# Side-chain swaps in a nanobody directed at a Sphingopyxis PglD-domain protein

A protein surface that mixes acidic and basic side chains with little exposed hydrocarbon poses an awkward chemical problem. Its charged groups are well solvated, so a binder must replace the water it displaces, and a charge that complements one residue may repel the next. The site examined here, on a PglD N-terminal domain-containing protein from an unclassified Sphingopyxis, was such a surface. The binder was a nanobody, and each mutant carried a single swap made in the current lead, the best design up to that point. All structures and binding effects described here were computed rather than measured.

Target sequence: MRHIIFGNGGHGREVADMLRRRLAASETICFATDGGGGAMFDLPVLDSAELGPDDTIYIAVGSGSAREEIERRLVTMGCRIGSMIASTALVSPFATLGEGALVSDFTMINAAAVVGRQFQCNMYAYVAHDCRIGDFVTFAPAACCNGGVEIGDHAYIGSGALIRQNIRIGRGATVGMGAVVVSDVPDFATVVGNPAGPMRPSCSHG

Starting nanobody sequence: DVQLVESGGGLVQPGGSLRLSCAASESIANSYYWAWYRQGPGEQRELVAVIARDGKADYADSVKGRFTISRDNAKNMVYLLMSNLRPEDTAVYYCNRVNRDPWGQGTQVTVSS

Modelled complex:
Amino acid sequence: MRHIIFGNGGHGREVADMLRRRLAASETICFATDGGGGAMFDLPVLDSAELGPDDTIYIAVGSGSAREEIERRLVTMGCRIGSMIASTALVSPFATLGEGALVSDFTMINAAAVVGRQFQCNMYAYVAHDCRIGDFVTFAPAACCNGGVEIGDHAYIGSGALIRQNIRIGRGATVGMGAVVVSDVPDFATVVGNPAGPMRPSCSHG
Amino acid sequence: DVQLVESGGGLVQPGGSLRLSCAASESIANSYYWAWYRQGPGEQRELVAVIARDGKADYADSVKGRFTISRDNAKNMVYLLMSNLRPEDTAVYYCNRVNRDPWGQGTQVTVSS
């Protein structure tokens, strides 16, 4: 069985390292990109057109919309979708986690959390108790999602963002790096700052 | 156990159409993907169409433009509309949650020239 990391950028390299710590010596790790070519960590970078039913895929692409398109294409080619849960991640046995998850080092997914498909939980991020996280959601490093939060499909939670308990983050919303979110965020909105609000046009003249 | 029952197959002339149906013993909304596969004589089972929860669909090149997959959560059914059928479409057709046990018995489609 081959384990294929789709994407050989920084996140892909992190996933390769974490997979090496979890997989048996008999299991093969490769990268894949569209077009392929070369090597990363002395592992081949395959053309995605070469993938098939014996391949388990880990999609190391930060955009949730891009992950959705890549996943559907690879499933149509007969590929299997894998989850990578780092050995240092703490995932509650009372949580539910959808297929295709990339759950990195020093993360937590707490009791009664329900998390959808293709979740990316980057290092030091957490999902507190009773959260409901949609499909194709991305947590950048150290994102903090407090209790009872709802997050819609394809939302992006920026590095070091803090989300107050019991609020709703809309579908496709973007929470900026370091934002402190204390109220609901509409679908497709981008919020930044402390307290987080709509991103304002850059206007530097007084 | 999820039980899958395929129906709607039969004997059809080249250029004809058929609509396959798939009934599941549990809600089809529980699965993100539903797919149709086919297996010809002496061949491996191959995916021909897949549909995601949001209705986006993809097709194998051999059937693109001729086959349409759909899912109806209210009727708890997955469908495959096959148009402009060719002799090479002759196979046993199966629905599935994307290569997951269990499989149904399938429904035979025969396109005879």

Residues are numbered sequentially along each chain, not by an antibody convention. On the target, the site comprised the helical residues E68, E71, R72, V75 and T76, the strand residue R80, and the loop residues P53, G78, C79, E99, R117, D135 and F136.

## Y33G

In the starting design, Y33 of the binder's CDR1 hydrogen-bonded to target E71 and lay against E71, R72 and R117. Replacing it with glycine was predicted to impair binding, and the starting design remained the current lead. The mutant could not be placed reliably on the target. Glycine has no side chain, so it probably forfeited both the polar link and the surface the ring had covered.

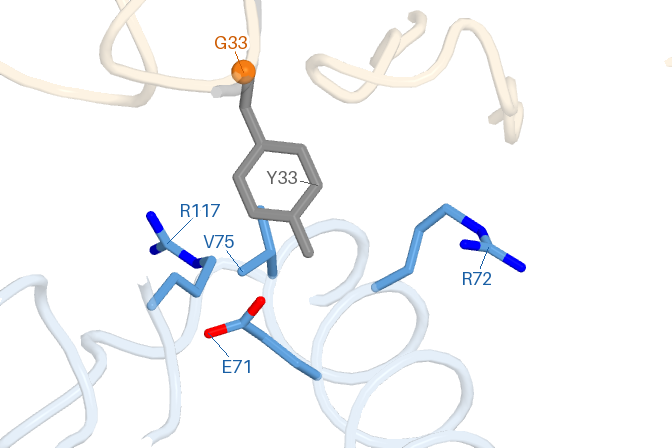
Y33G laid onto the earlier design's pose near target E71, R72, V75 and R117, with the old side chain gray, the new residue orange and the target's residues blue. Throughout, dashed lines are the polar contacts of just the one model drawn; the description keeps to bonds found in a majority of the models.

## Y32E

The neighboring binder tyrosine, Y32, formed a hydrogen bond with target E68 and rested on R117, D135 and F136. With glutamate in its place, the modelled interface deteriorated, and the swap was dropped. No dependable binding geometry emerged. Although a carboxylate might pair with R117, it would also sit near the acidic E68 and D135, a likely penalty on top of losing the ring.

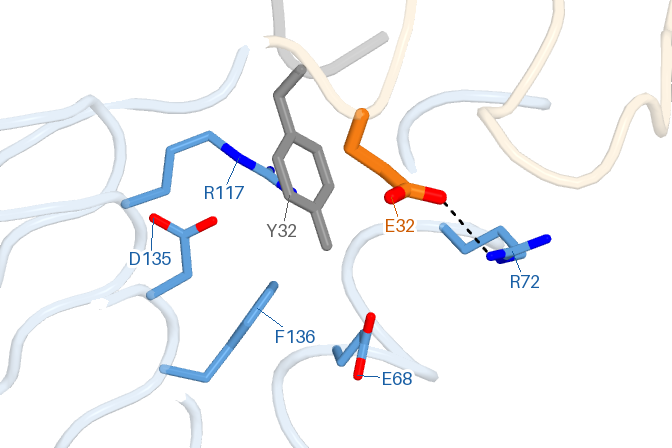
Y32E with target E68, R72, R117, D135 and F136.

## N99Y

N99, in the binder's CDR3, only grazed target R80. Tyrosine at this position was disfavored by the calculation and was not kept. The mutant's placement was uncertain, and the slight original contact offers no clear explanation.

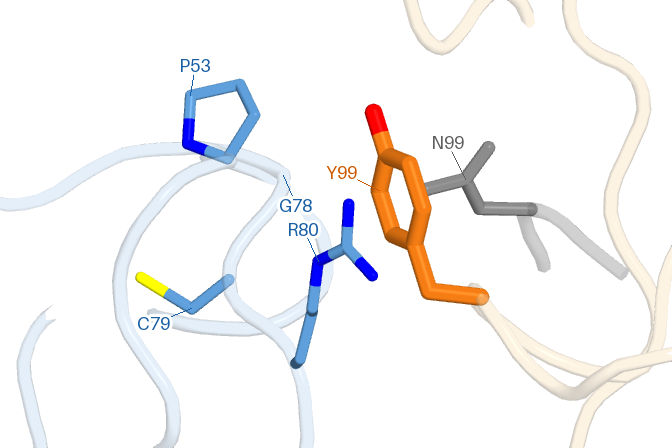
N99Y with target P53, G78, C79 and R80.

## V50Y

Binder V50, in CDR2, made marginal contact with V75 and T76 of the target helix. Predicted affinity decreased when it became tyrosine, so valine stayed. The calculation did not settle on a trustworthy complex. One possibility is that a position already within reach of the helix had too little room for a phenol ring.

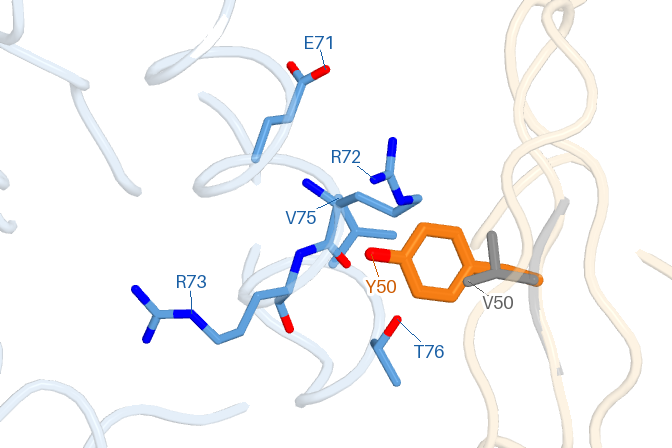
V50Y superimposed on the earlier design's pose, with target E71, R72, R73, V75 and T76.

## Y33H

Histidine offered a smaller, polar ring in place of binder Y33, the partner of target E71, R72 and R117. The swap was computed to be unfavorable and was set aside, with no reliable pose obtained. Imidazole can donate a hydrogen bond, but its shorter reach may have kept it from E71.

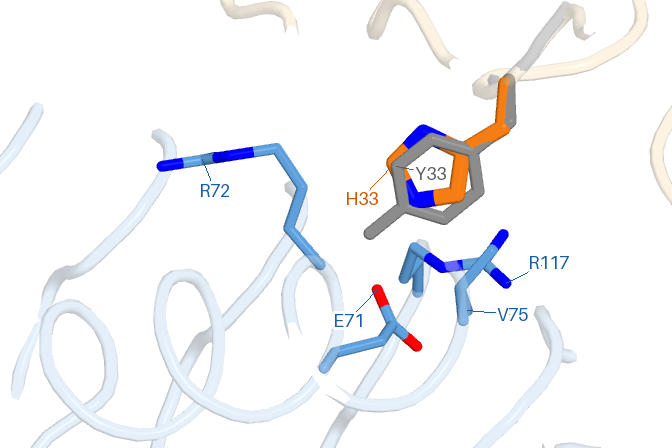
Y33H laid onto the earlier design's pose, with target E71, R72, V75 and R117.

## K56V

K56, in the binder's CDR2, lay against target R72, bringing like charges close together. Valine left predicted affinity essentially unchanged, and the starting design remained the current lead.

V56 made only glancing contact with R72. Elsewhere, binder D54 gained a salt bridge to R72, while binder D58 lost its salt bridge and packing there. Binder Y33 also came against target V75, and binder N99 against target R80. Relief of the repulsion and these new contacts may have roughly offset the losses.

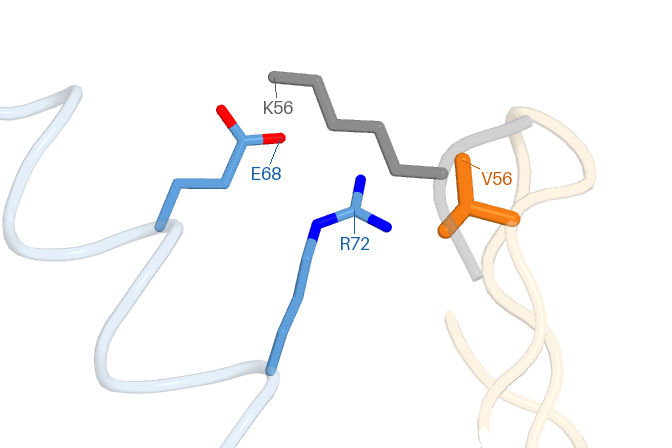
K56V with target E68 and R72.

## K56D

Aspartate reversed the charge of binder K56, which sat beside the positive target R72. This mutant was predicted to impair binding and was discarded. It yielded no credible pose, and hence no evidence of a new salt bridge. The binder already had D54 and D58 nearby, with D54 close to target E68, so further negative charge may have been excessive in a way that neutral valine was not.

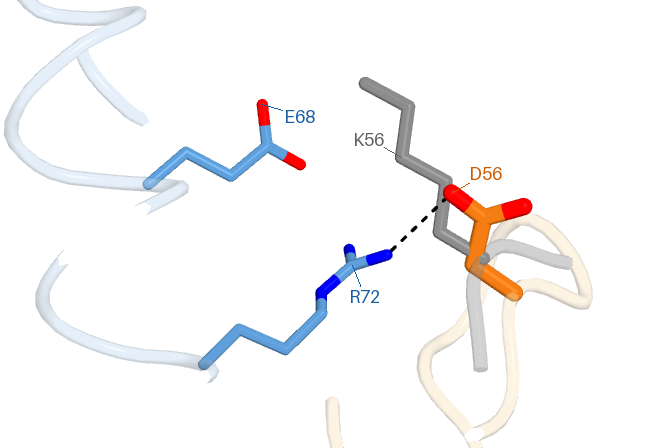
K56D with target E68 and R72.

## Y33L

Leucine replaced binder Y33, which bonded to target E71 and contacted R72 and R117, with a purely aliphatic group. The modelled interface deteriorated, and tyrosine was retained. How the mutant would sit was unresolved. Leucine has neither a donor for E71 nor a flat face for the arginines, which suggests that hydrophobic bulk alone was insufficient.

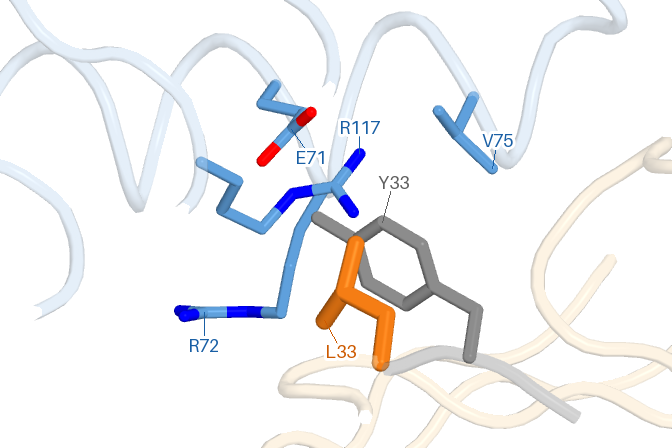
Y33L with target E71, R72, V75 and R117.

## Y33K

Lysine put a positive charge where binder Y33 had met the acidic target E71 and the basic R72 and R117. The calculation disfavored it, leaving the current lead unchanged, and gave no firm orientation for the complex. Any attraction to E71 may have been countered by the arginines. Taken together, the swaps at this position suggested a need for tyrosine's combination of a broad ring and a far-reaching, uncharged donor.

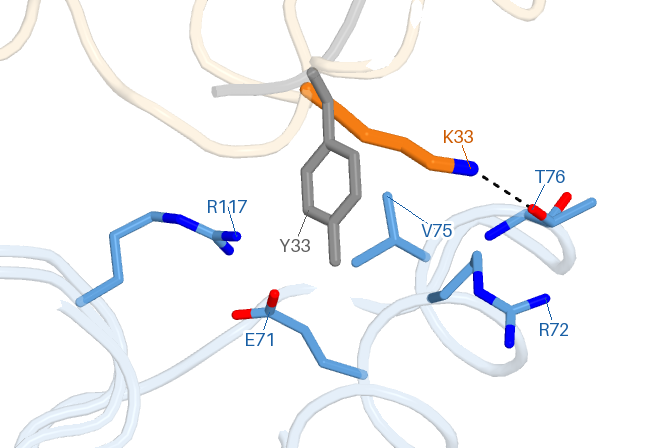
Y33K with target E71, R72, V75, T76 and R117.

## N99W

Tryptophan was introduced at binder N99, whose contact with target R80 had been slight. Predicted affinity increased greatly, and this mutant became the current lead.

W99 hydrogen-bonded to the backbone of target G78 and packed against R80. Elsewhere, binder Y33 gained a hydrogen bond to the backbone of target R72, binder V50 settled against target V75, and binder R100 against target E99. An indole can donate its NH to a backbone carbonyl while presenting a broad face to arginine, and this anchor probably helped seat the rest of the nanobody. Because tyrosine had been unfavorable here, the shape of the ring and the placement of its donor seemed to matter more than aromaticity itself.

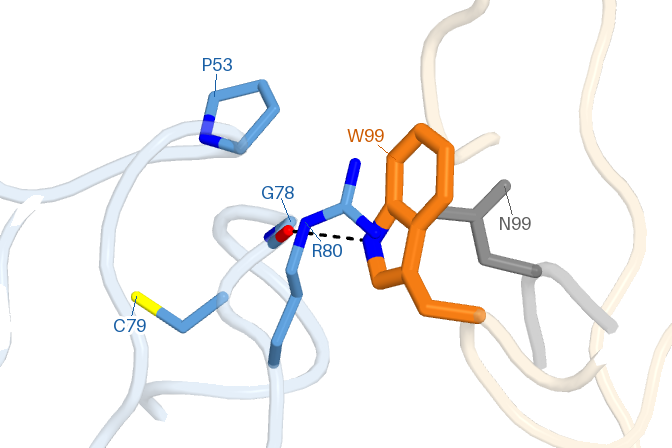
N99W with target P53, G78, C79 and R80.

## R53Y

Binder R53, in CDR2, formed a salt bridge with target D135. Exchanging it for tyrosine in the N99W background was computed to be highly unfavorable, and arginine was kept. The mutant lacked a reliable docked arrangement. A neutral phenol cannot reproduce an ion pair, so the loss of charge complementarity was the likely cause.

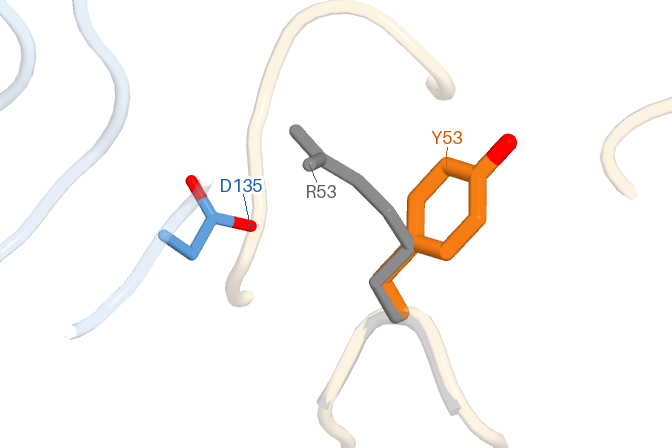
R53Y laid onto the earlier design's pose, with target D135.

## Y32L

In the current lead, binder Y32 hydrogen-bonded to target E68 and lay against R117 and F136. With leucine, the modelled interface deteriorated sharply, and the swap went no further. No binding mode could be assigned with confidence. Like glutamate before it, leucine lacked both the aromatic ring and a donor for E68, and these mutants could not show which loss mattered more.

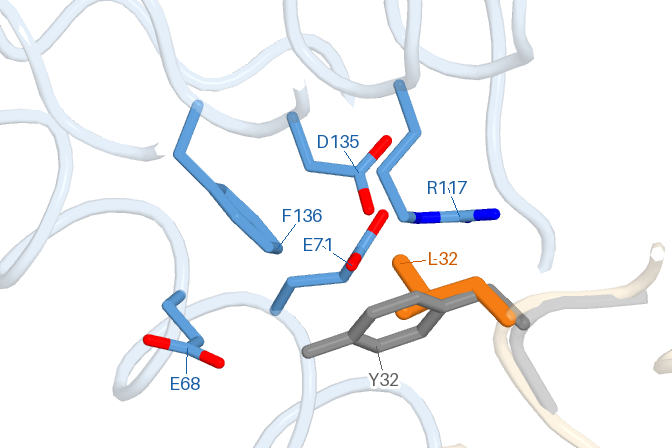
Y32L superimposed on the earlier design's pose, with target E68, E71, R117, D135 and F136.

## W99M

Methionine substituted a flexible, nonpolar chain for binder W99, which bonded to the target G78 backbone and covered R80. The swap was predicted to impair binding severely and was rejected. The complex was poorly defined, plausibly because methionine supplies neither a side-chain donor nor a rigid, flat surface.

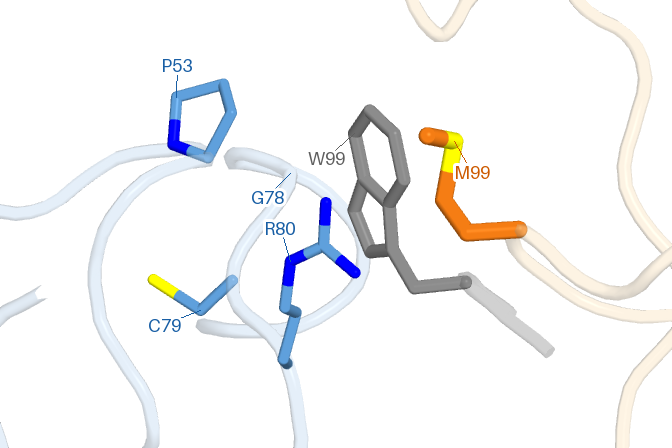
W99M with target P53, G78, C79 and R80.

## Y59F

Binder Y59, in CDR2, only brushed target T76. Removing its hydroxyl was computed to be roughly neutral, and the current lead kept its tyrosine. F59 made the same faint contact, suggesting that the hydroxyl contributed little to the interface.

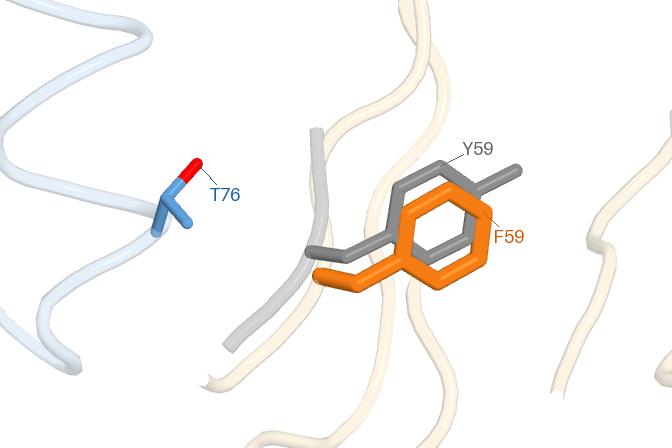
Y59F with target T76.

## W99H

Histidine preserved a ring NH at the position where binder W99 engaged target G78 and R80. It was strongly disfavored by the calculation, and tryptophan remained. No convincing pose was found. The smaller ring perhaps could not reach the G78 backbone while also covering R80, consistent with a specific fit for indole.

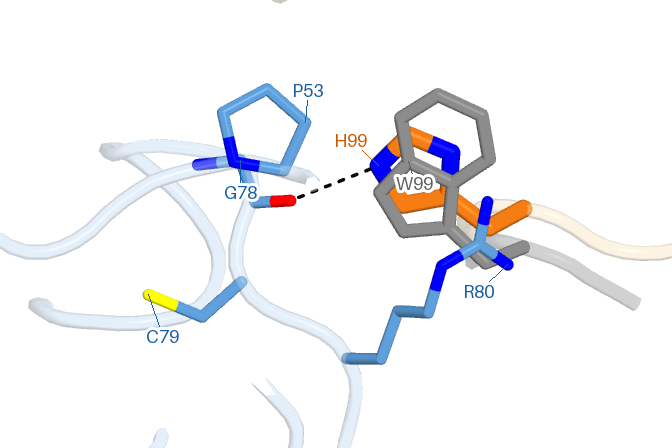
W99H with target P53, G78, C79 and R80.

## D58S

Binder D58, in CDR2, lay against target R72 and T76 and formed a salt bridge with R72. With serine, the modelled interface improved, and the swap was carried into the current lead.

S58 kept the contact with T76 but no longer engaged R72. Binder Y33 gained packing against target V75, whereas the framework residue L47 lost its contact there. These changes do not fully explain the gain. Serine may be cheaper to desolvate beside T76, and the bridge may have been dispensable because binder D54 paired with R72 in this model.

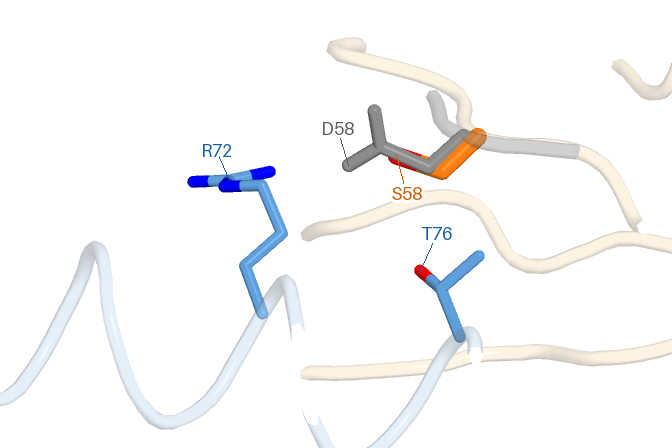
D58S with target R72 and T76.

## The resulting design

The best design overall was D58S/N99W. The calculation favored it far above the starting nanobody, although its predicted interface was only moderately confident.

Final nanobody sequence: DVQLVESGGGLVQPGGSLRLSCAASESIANSYYWAWYRQGPGEQRELVAVIARDGKASYADSVKGRFTISRDNAKNMVYLLMSNLRPEDTAVYYCNRVWRDPWGQGTQVTVSS

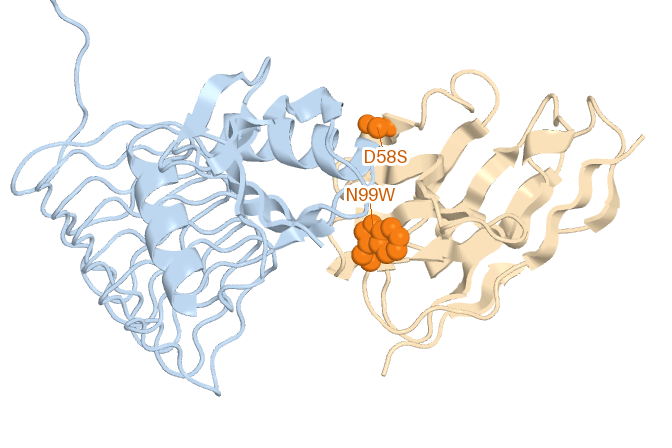
The whole final complex, with the target pale blue, the binder pale orange and the side chains that differ from the start, S58 and W99, as orange spheres.

## What the predictions favor at this site

The predictions favored an interface carried by aromatic residues that both pack and donate hydrogen bonds. On the binder, these were Y32 facing target E68, R117 and F136; Y33 facing target E71, R72, V75 and R117; and W99 facing the target G78 backbone and R80. They also favored keeping binder R53 opposite target D135. Binder R100 paired with target E99, but its importance was not tested.

Along the target helix, the calculations preferred compact, uncharged side chains at binder positions 50 and 58, namely valine against V75 and T76 and serine against T76. Valine at binder position 56 and phenylalanine at 59 were tolerated without predicted benefit.

The swaps to avoid, by these predictions, were smaller, aliphatic or charged replacements for the CDR1 tyrosines; tyrosine, methionine or histidine at 99; tyrosine at 50 or 53; and aspartate at 56. On this mixed surface, a charge was best judged against all its neighbors, since an opposite charge nearby did not by itself ensure a better modelled interface.